# Mutating an antibody Fv against tautomerase PptA

The target was tautomerase PptA from Eubacteriales: MKLDCQRREIMPHVEIKCFPGRTEEQKQICAEKLTEVVAETLGCRISSVSIAIREIAEEDWKTEVWDREIVPAGENLYKKPGYSYE

The starting Fv, numbered sequentially along its heavy (H:) and light (L:) chains, was: VH: QVQLTESGPGLVAPSQSLSITCTVSGFPGPISMVHWVRQPPGKGLEWLVVILLLGNKYYNSALKSRLSISKDNSKSQVFLKMNSLQTDDTAMYYCARGLAMEYWGQGTTLTVSS VL: DIELTQSPATLSVTPGDSVSLSCRASQSVEVDLHWYQQKSHESPRLLIKYASILESGIPSRFSGSGSGTDFTLSINSVETEDFGMYFCQQDQYFIATFGGGTKLEIK

In silico complex, binder last:
């Protein structure tokens, strides 16, 4: 008697934070390509993926992103930036 | 604007191979999620294959042994090859792009006949 | 392999009628079902994606509903430009399938 392994759908949500300056068309193309990659590599349906893009002013980057998200991620930072503030 | 244009040989003899090209314009960066779909005269749509951004490919299982797909990002082109053509491979061949096939080319007709 | 069955094969109507076209999947496709229109001598055009989301530029008289295995495309007050073929399509996990199509024709 075999146990049935049911595939559990993962629900990826990706939030990109970046400086202002890209067009809506550029953001849409980025979201489209990223959706495809996430669905394929993490093994989920395209319809399960959501992509948000938030613009953060350059003068706010250290406090809103570096200090709050990048540094604290620690072992959960699967790709490290090549820059730092220290 | 994103535009797709198919080009192919038009007429091919049975047992030969089809080679057709989809040129993608107005889409910056590497080619992503391009499908091939065919339509025999007076009949419905049949999906053939998709090539993804990373180069992985997914095929109609009934046709997989005869199909190959590749792309050249520097030329913005996707290539479909189909071997061992028979008369029932006569159809309009389309390329289509996007997560829900939002963009379609005008199609190119292939006739397989002696 | 997932099969899509469209019914009816042909639907004859008078302009101004409201109609519903059916697409039934052989297994659940969740909401991963799209609808296309194809007029004579033209490429297909996306109408509805993910069962119910109207594509930009498509008239609001088109709508879609359903999930799982049973899906419906509805046209309120058919116009003469709406006659042609309608196809449903599923694309779960990058493998696509089209239904056989429904021909919408003038009565």
């Amino acid at each position: 008697m075999k146990l049935d392994c049911q595939r559990r759908e993962i629900m990826p949500h990706v939030e990109i934070k970046c400086f202002p300056g890209r067009t809506e068309e550029q953001k849409q193309i980025c979201a489209e390509k990223l959706t495809e990659v996430v669905a394929e590599t993490l093994g989920c349906r395209i319809s399960s993926v959501s992509i948000a893009i938030r613009e953060i002013a350059e003068e706010d980057w250290k406090t809103e992103v570096w200090d709050r998200e990048i540094v604290p991620a620690g072992e959960n930072l699967y790709k490290k930036p090549g820059y730092s503030y220290e | 604007q994103v535009q797709l244009t198919e080009s192919g040989p038009g007429l091919v003899a049975p047992s030969q191979s089809l080679s057709i090209t989809c040129t993608v314009s107005g889409f910056p960066g590497p080619i992503s999620m391009v499908h091939w779909v065919r339509q025999p005269p007076g009949k419905g749509l049949e999906w053939l294959v998709v090539i993804l951004l990373l180069g992985n490919k997914y095929y109609n299982s009934a046709l997989k042994s005869r199909l190959s797909i590749s792309k050249d990002n520097s030329k913005s082109q996707v290539f479909l090859k189909m071997n061992s053509l028979q008369t029932d491979d006569t159809a309009m061949y389309y390329c289509a792009r996007g997560l829900a096939m939002e963009y379609w080319g005008q199609g190119t007709t292939l006739t397989v006949s002696s | 392999d997932i099969e899509l069955t469209q019914s009816p094969a042909t639907l004859s109507v008078t302009p101004g009628d409201s109609v519903s076209l059916s697409c039934r999947a052989s297994q659940s496709v969740e909401v991963d079902l799209h609808w296309y229109q194809q007029k004579s001598h033209e490429s297909p055009r996306l109408l509805i994606k993910y069962a119910s989301i109207l594509e930009s530029g498509i008239p609001s008289r088109f709508s879609g509903s359903g999930s799982g295995t049973d899906f419906t495309l509805s046209i309120n007050s058919v116009e003469t430009e709406d006659f042609g073929m309608y196809f449903c399509q599923q694309d779960q996990y990058f493998i696509a399938t089209f239904g056989g199509g429904t021909k919408l024709e003038i009565k």

All structures and binding effects here were computed, so they are plausible estimates rather than measurements.

## Mutant 1

Mutating H:Leu53 to His and H:Gly98 to Lys had a strongly negative predicted effect, and no reliable binding mode emerged. H:Leu53, in CDR-H2, had rested against Lys33 and made a backbone hydrogen bond to Glu36 (unprefixed residues are the target's). H:Gly98, in CDR-H3, had only grazed Glu32. Either replacement may have fitted poorly against this helix, and the starting Fv remained the working design.

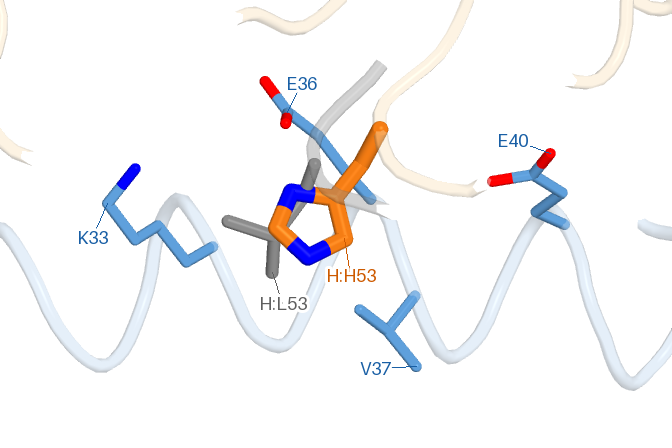
H:Leu53 to His near Lys33, Glu36, Val37 and Glu40, with the old side chain gray, the new one orange and target residues blue. Here and below, any dashes link polar atoms that lie close in one sampled model; some don't hold up in repeat predictions, and the text doesn't count them.

## Mutant 2

With H:Leu99 to Ile and L:Tyr93 to Ser, predicted affinity decreased sharply. H:Ile99 still met Glu32, Thr35 and Ile46, but H:Met33 lost its Ile46 contact and its backbone hydrogen bond to Glu36. In CDR-L3, L:Tyr93 had hydrogen-bonded to Glu9 and lain against Cys44 and Arg45. Serine, probably too short, held none of these.

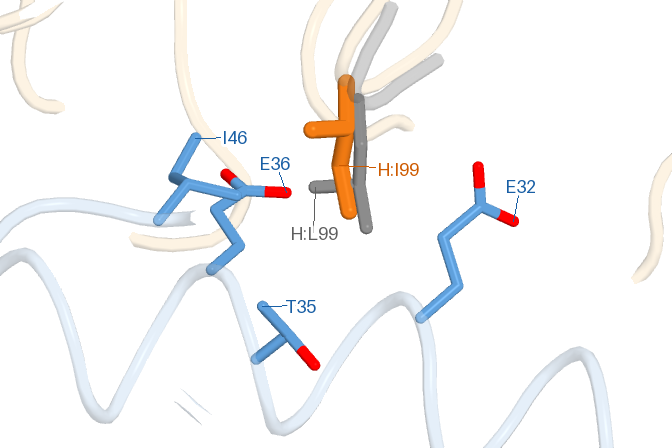
H:Leu99 to Ile beside Glu32, Thr35, Glu36 and Ile46.

## Mutant 3

Changing H:Pro30 to Tyr and L:Gln92 to Tyr left the modelled interaction essentially unchanged, and neither was adopted. H:Tyr30 kept the backbone hydrogen bond to Lys33, and L:Tyr92 leaned on Arg45 as glutamine had. Elsewhere, L:Glu30 gained a salt bridge with Arg45 while H:Tyr58 lost its hydrogen bond to Glu40.

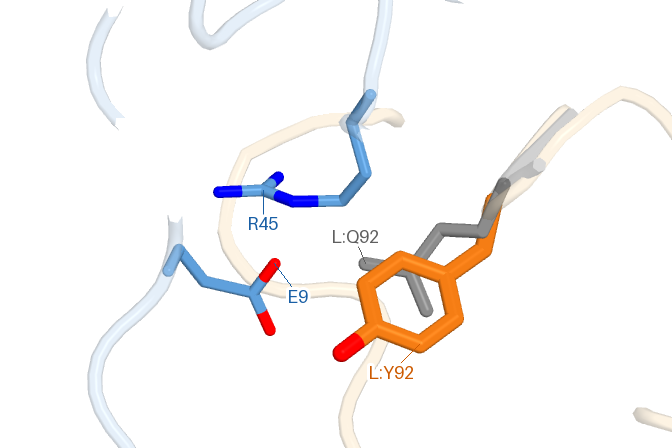
L:Gln92 to Tyr with Glu9 and Arg45.

## Mutant 4

L:Asp32 to Ala with L:Phe94 to Met was expected to reduce affinity. Alanine could supply neither the aspartate's salt bridge with Arg45 nor its hydrogen bond to Ser47. L:Met94 kept the ring's contact with Ile46 but traded Ala39 and Glu40 for Arg45. New heavy-chain hydrogen bonds to Glu36 and Glu40 apparently did not offset these losses, or those of the bonds from H:Asn56 and H:Tyr58 to Glu40.

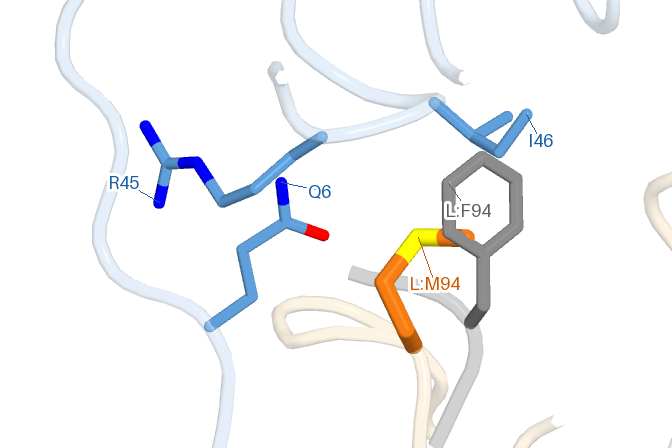
L:Phe94 to Met near Gln6, Arg45 and Ile46, with the old binder superimposed on the new pose.

## Mutant 5

The modelled interaction got weaker with H:Leu54 to His and H:Asn56 to Thr, both in CDR-H2. H:Thr56 preserved the hydrogen bond and packing at Glu40. H:His54 brushed Val37, whereas leucine had brushed Glu36, Glu40 and Thr41. H:Tyr58 let go of Glu40, but these small changes did not clearly explain the decline.

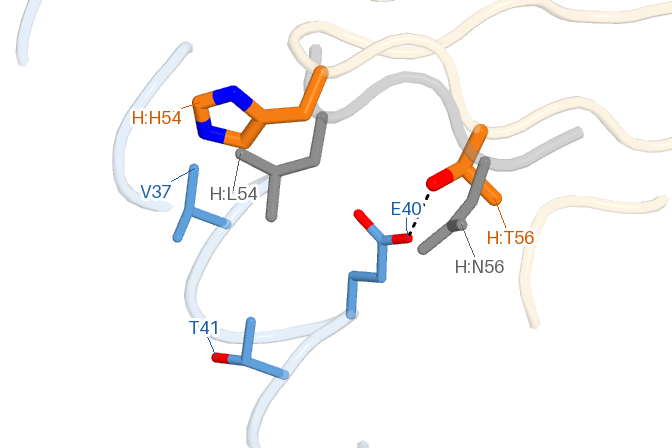
H:Leu54 to His and H:Asn56 to Thr near Val37, Glu40 and Thr41.

## Mutant 6

For H:Phe27 to Tyr with H:Leu99 to Ile, the predicted effect was negative. In CDR-H1, the tyrosine stayed against Lys33 and added a hydrogen bond to Glu32, but left Ile29. H:Ile99 again kept leucine's partners, and again H:Met33 lost its backbone bond to Glu36. That recurrence suggested that isoleucine's different branching disturbed the neighbouring loop.

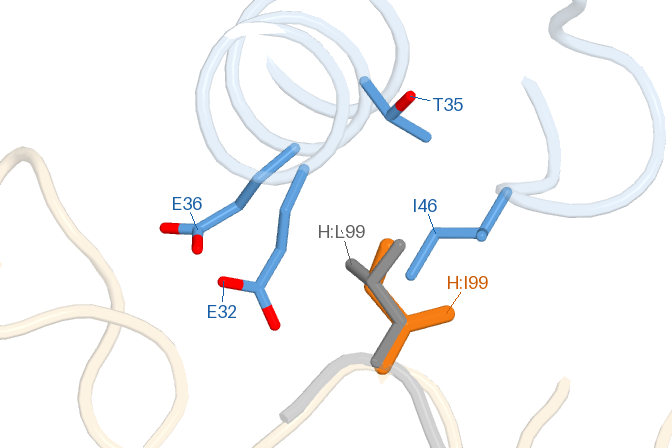
H:Leu99 to Ile among Glu32, Thr35, Glu36 and Ile46.

## Mutant 7

Combining H:Phe27 to Tyr with L:Glu30 to Tyr increased predicted affinity, giving a new working design. This time H:Tyr27 bonded to Glu32 while retaining both Ile29 and Lys33. In CDR-L1, L:Tyr30 lay against Arg45 as glutamate had, and aromatic rings often suit arginine's flat guanidinium group. The gain survived the loss of the H:Tyr58 bond to Glu40 and the approach of H:Glu102 to the like-charged Glu32, but neither tyrosine could be credited alone.

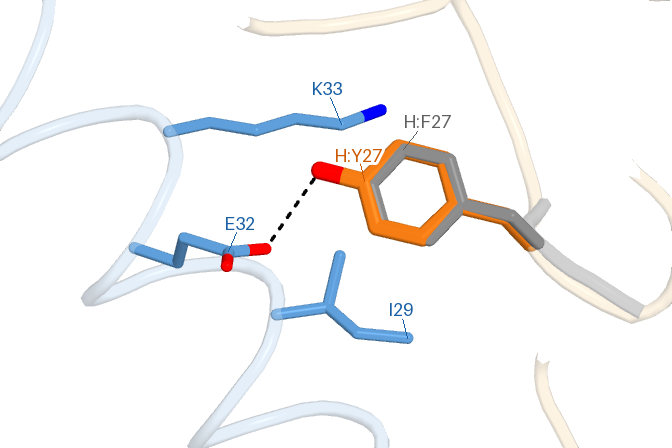
H:Phe27 to Tyr beside Ile29, Glu32 and Lys33.

## Mutant 8

H:Pro30 to Asp with L:Asp91 to Glu was expected to enhance affinity, and both mutations entered the working design. H:Asp30 kept the backbone hydrogen bond to Lys33. Its negative charge may have suited that lysine, although no salt bridge appeared. The longer L:Glu91 just reached Ile46, where aspartate had made no lasting contact, and H:Tyr58 regained its bond to Glu40.

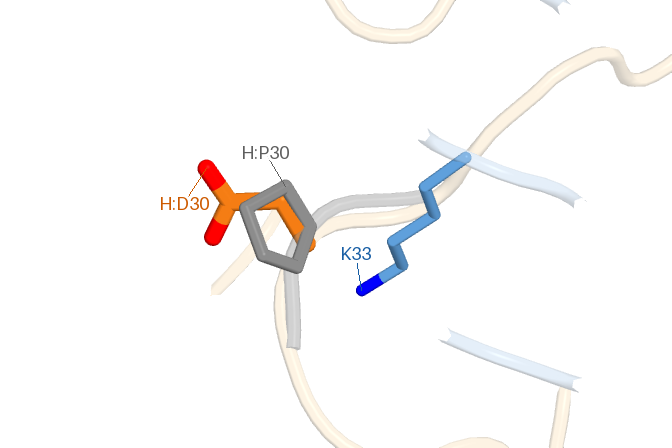
H:Pro30 to Asp next to Lys33.

## Mutant 9

Predicted affinity decreased with H:Leu99 to Ser and L:Tyr30 to Leu. The small, polar serine touched Ile46 but no longer Glu32 or Thr35, and H:Met33 again lost its backbone bond to Glu36. L:Leu30 still met Arg45, though without an aromatic face. Either loss of surface could have contributed.

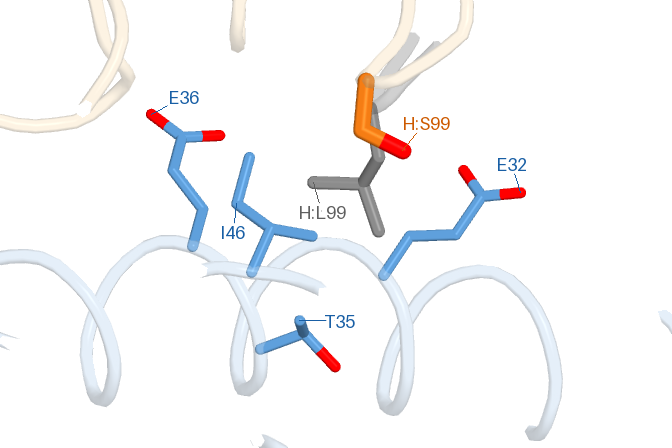
H:Leu99 to Ser with Glu32, Thr35, Glu36 and Ile46.

## Mutant 10

Mutating H:Leu99 to Phe and L:Asp32 to Glu weakened the modelled interaction. The ring added Glu36 to leucine's contacts, yet H:Met33 lost its backbone bond there and H:Tyr27 left Ile29. Leucine's particular shape therefore seemed to matter more than bulk. L:Glu32 kept the hydrogen bond to Ser47 but touched Arg45 without a salt bridge, suggesting that the longer chain misplaced the charge.

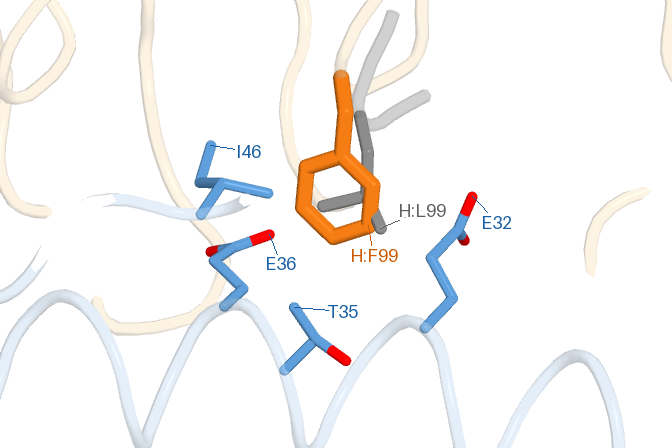
H:Leu99 to Phe against Glu32, Thr35, Glu36 and Ile46.

## Mutant 11

Together, H:Leu52 to Lys, H:Leu99 to Asn and L:Asp32 to His were expected to reduce affinity greatly, and the complex could not be placed reliably. H:Leu52 had lain against Glu36 and Glu40, so lysine offered a complementary charge. Any benefit may have been outweighed by removing both hydrophobic leucines and the acid paired with Arg45.

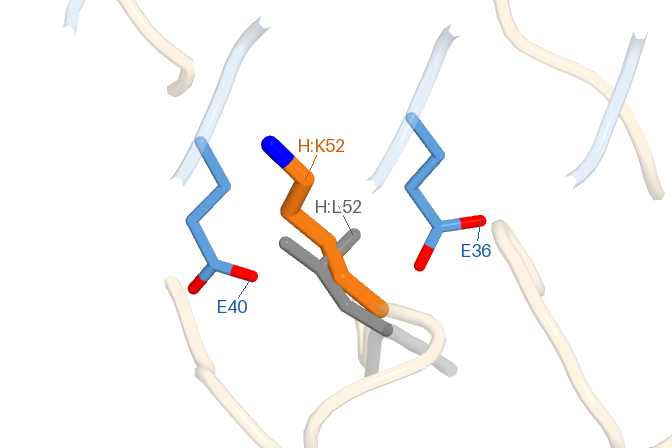
H:Leu52 to Lys near Glu36 and Glu40, with the mutant superimposed on the earlier pose.

## Mutant 12

The predicted effect of H:Leu52 to Asn, L:Asp32 to Ser and L:Tyr50 to Leu was strongly negative, again without a dependable binding mode. The mutations removed the leucine beside Glu36 and Glu40, the charge facing Arg45, and the CDR-L2 ring resting on Ser47. Their separate costs could not be untangled.

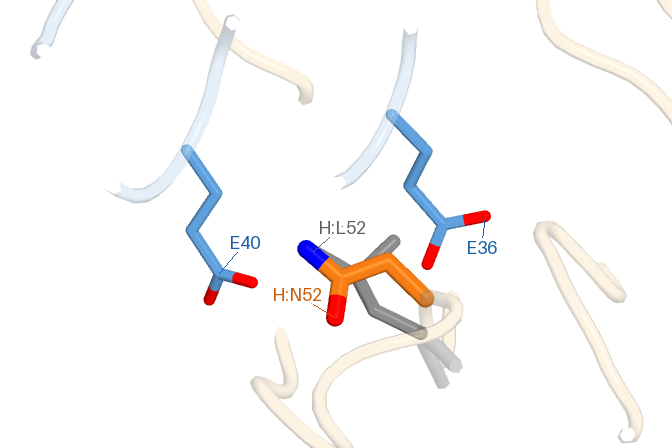
H:Leu52 to Asn near Glu36 and Glu40, with the mutant overlaid on the earlier pose.

## Mutant 13

With H:Ser32 to Pro, H:Tyr58 to Arg and L:Ala51 to Ile, the modelled interaction got stronger, and this became the working design. Hydrogen bonds from H:Ser32 to Glu36 and from H:Tyr58 to Glu40 gave way to glancing contacts, and L:51 made no lasting target contact before or after. Meanwhile, L:Gln92 and L:Tyr93 gained hydrogen bonds to Arg45, and H:Glu102 moved away from Glu32. Proline may have stiffened CDR-H1 and arginine may have complemented the acidic helix, but the contacts established neither.

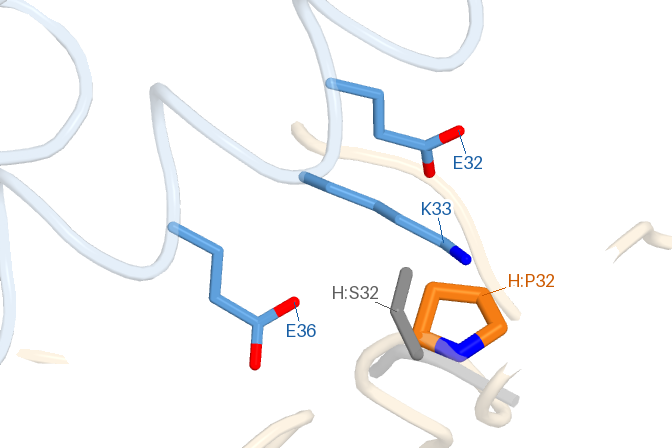
H:Ser32 to Pro near Glu32, Lys33 and Glu36.

## Mutant 14

H:Leu53 to Asn with L:Gln92 to Asn caused a large decrease in predicted affinity. The binder shifted, and H:Asn53 exchanged Lys33 and Glu36 for hydrogen bonds to Glu32 and contact with Ile46. The shorter L:Asn92 lost Arg45. The bonds from H:Pro28 to Lys33 and from L:Tyr93 to Arg45 also disappeared, so both chains seemed to lose their footing.

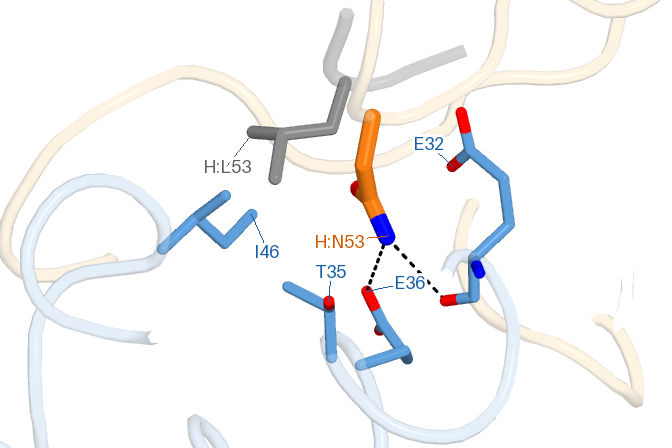
H:Leu53 to Asn near Glu32, Thr35, Glu36 and Ile46, with the old binder superimposed on the new pose.

## Mutant 15

Changing H:Leu53 to Ser and H:Leu54 to Thr made the modelled interaction weaker. H:Ser53 kept its backbone bond to Glu36 and added a side-chain bond, while H:Thr54 bonded to Glu40. However, the leucines' packing against Lys33 and Val37 was gone. Hydrogen bonds that compete with water were probably a poor exchange for that nonpolar contact.

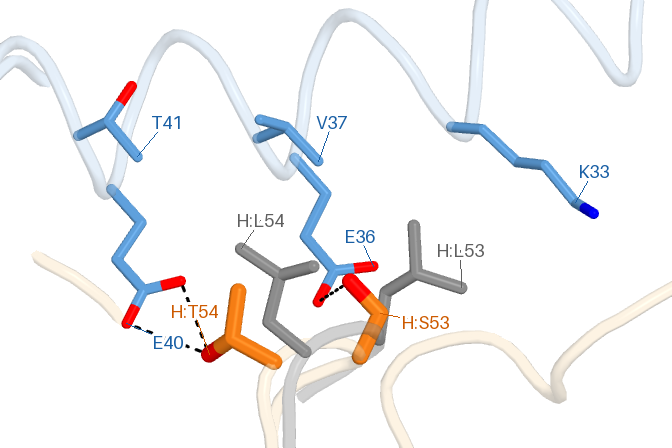
H:Leu53 to Ser and H:Leu54 to Thr along Lys33, Glu36, Val37, Glu40 and Thr41.

## The resulting design

Mutant 13 was the best overall, with a confidently modelled interface and much higher predicted affinity than the start. It carried H:Tyr27, H:Asp30, H:Pro32, H:Arg58, L:Tyr30, L:Ile51 and L:Glu91.

Its sequence was: VH: QVQLTESGPGLVAPSQSLSITCTVSGYPGDIPMVHWVRQPPGKGLEWLVVILLLGNKRYNSALKSRLSISKDNSKSQVFLKMNSLQTDDTAMYYCARGLAMEYWGQGTTLTVSS VL: DIELTQSPATLSVTPGDSVSLSCRASQSVYVDLHWYQQKSHESPRLLIKYISILESGIPSRFSGSGSGTDFTLSINSVETEDFGMYFCQQEQYFIATFGGGTKLEIK

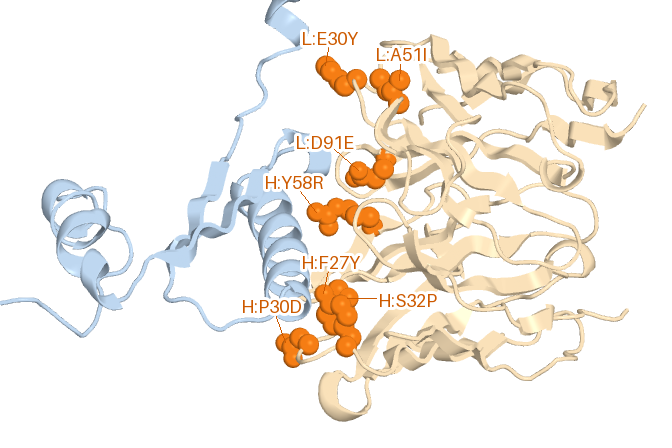
The final complex, with the target pale blue, the binder pale orange and side chains differing from the start as orange spheres.

## What the predictions favored

Although the helix from Ile29 to Glu40 was rich in charge, the predictions favored nonpolar packing against it, with leucines at H:52, H:53, H:54 and H:99 and a phenylalanine at L:94. Polar anchors accompanied these: H:Tyr27 and H:Arg97 at Glu32, H:Asn56 at Glu40, and backbone bonds to Lys33 and Glu36.

Around Arg45, they favored a short acid at L:32, aromatic rings at L:30 and L:93, and a side chain at L:92 long enough to reach the arginine.

The changes to avoid were polar replacements for the CDR-H2 leucines, reshaping H:Leu99, shortening L:Tyr93 and giving up the L:Asp32 salt bridge. Because mutations always came in groups, these preferences remained inferences from recurring patterns.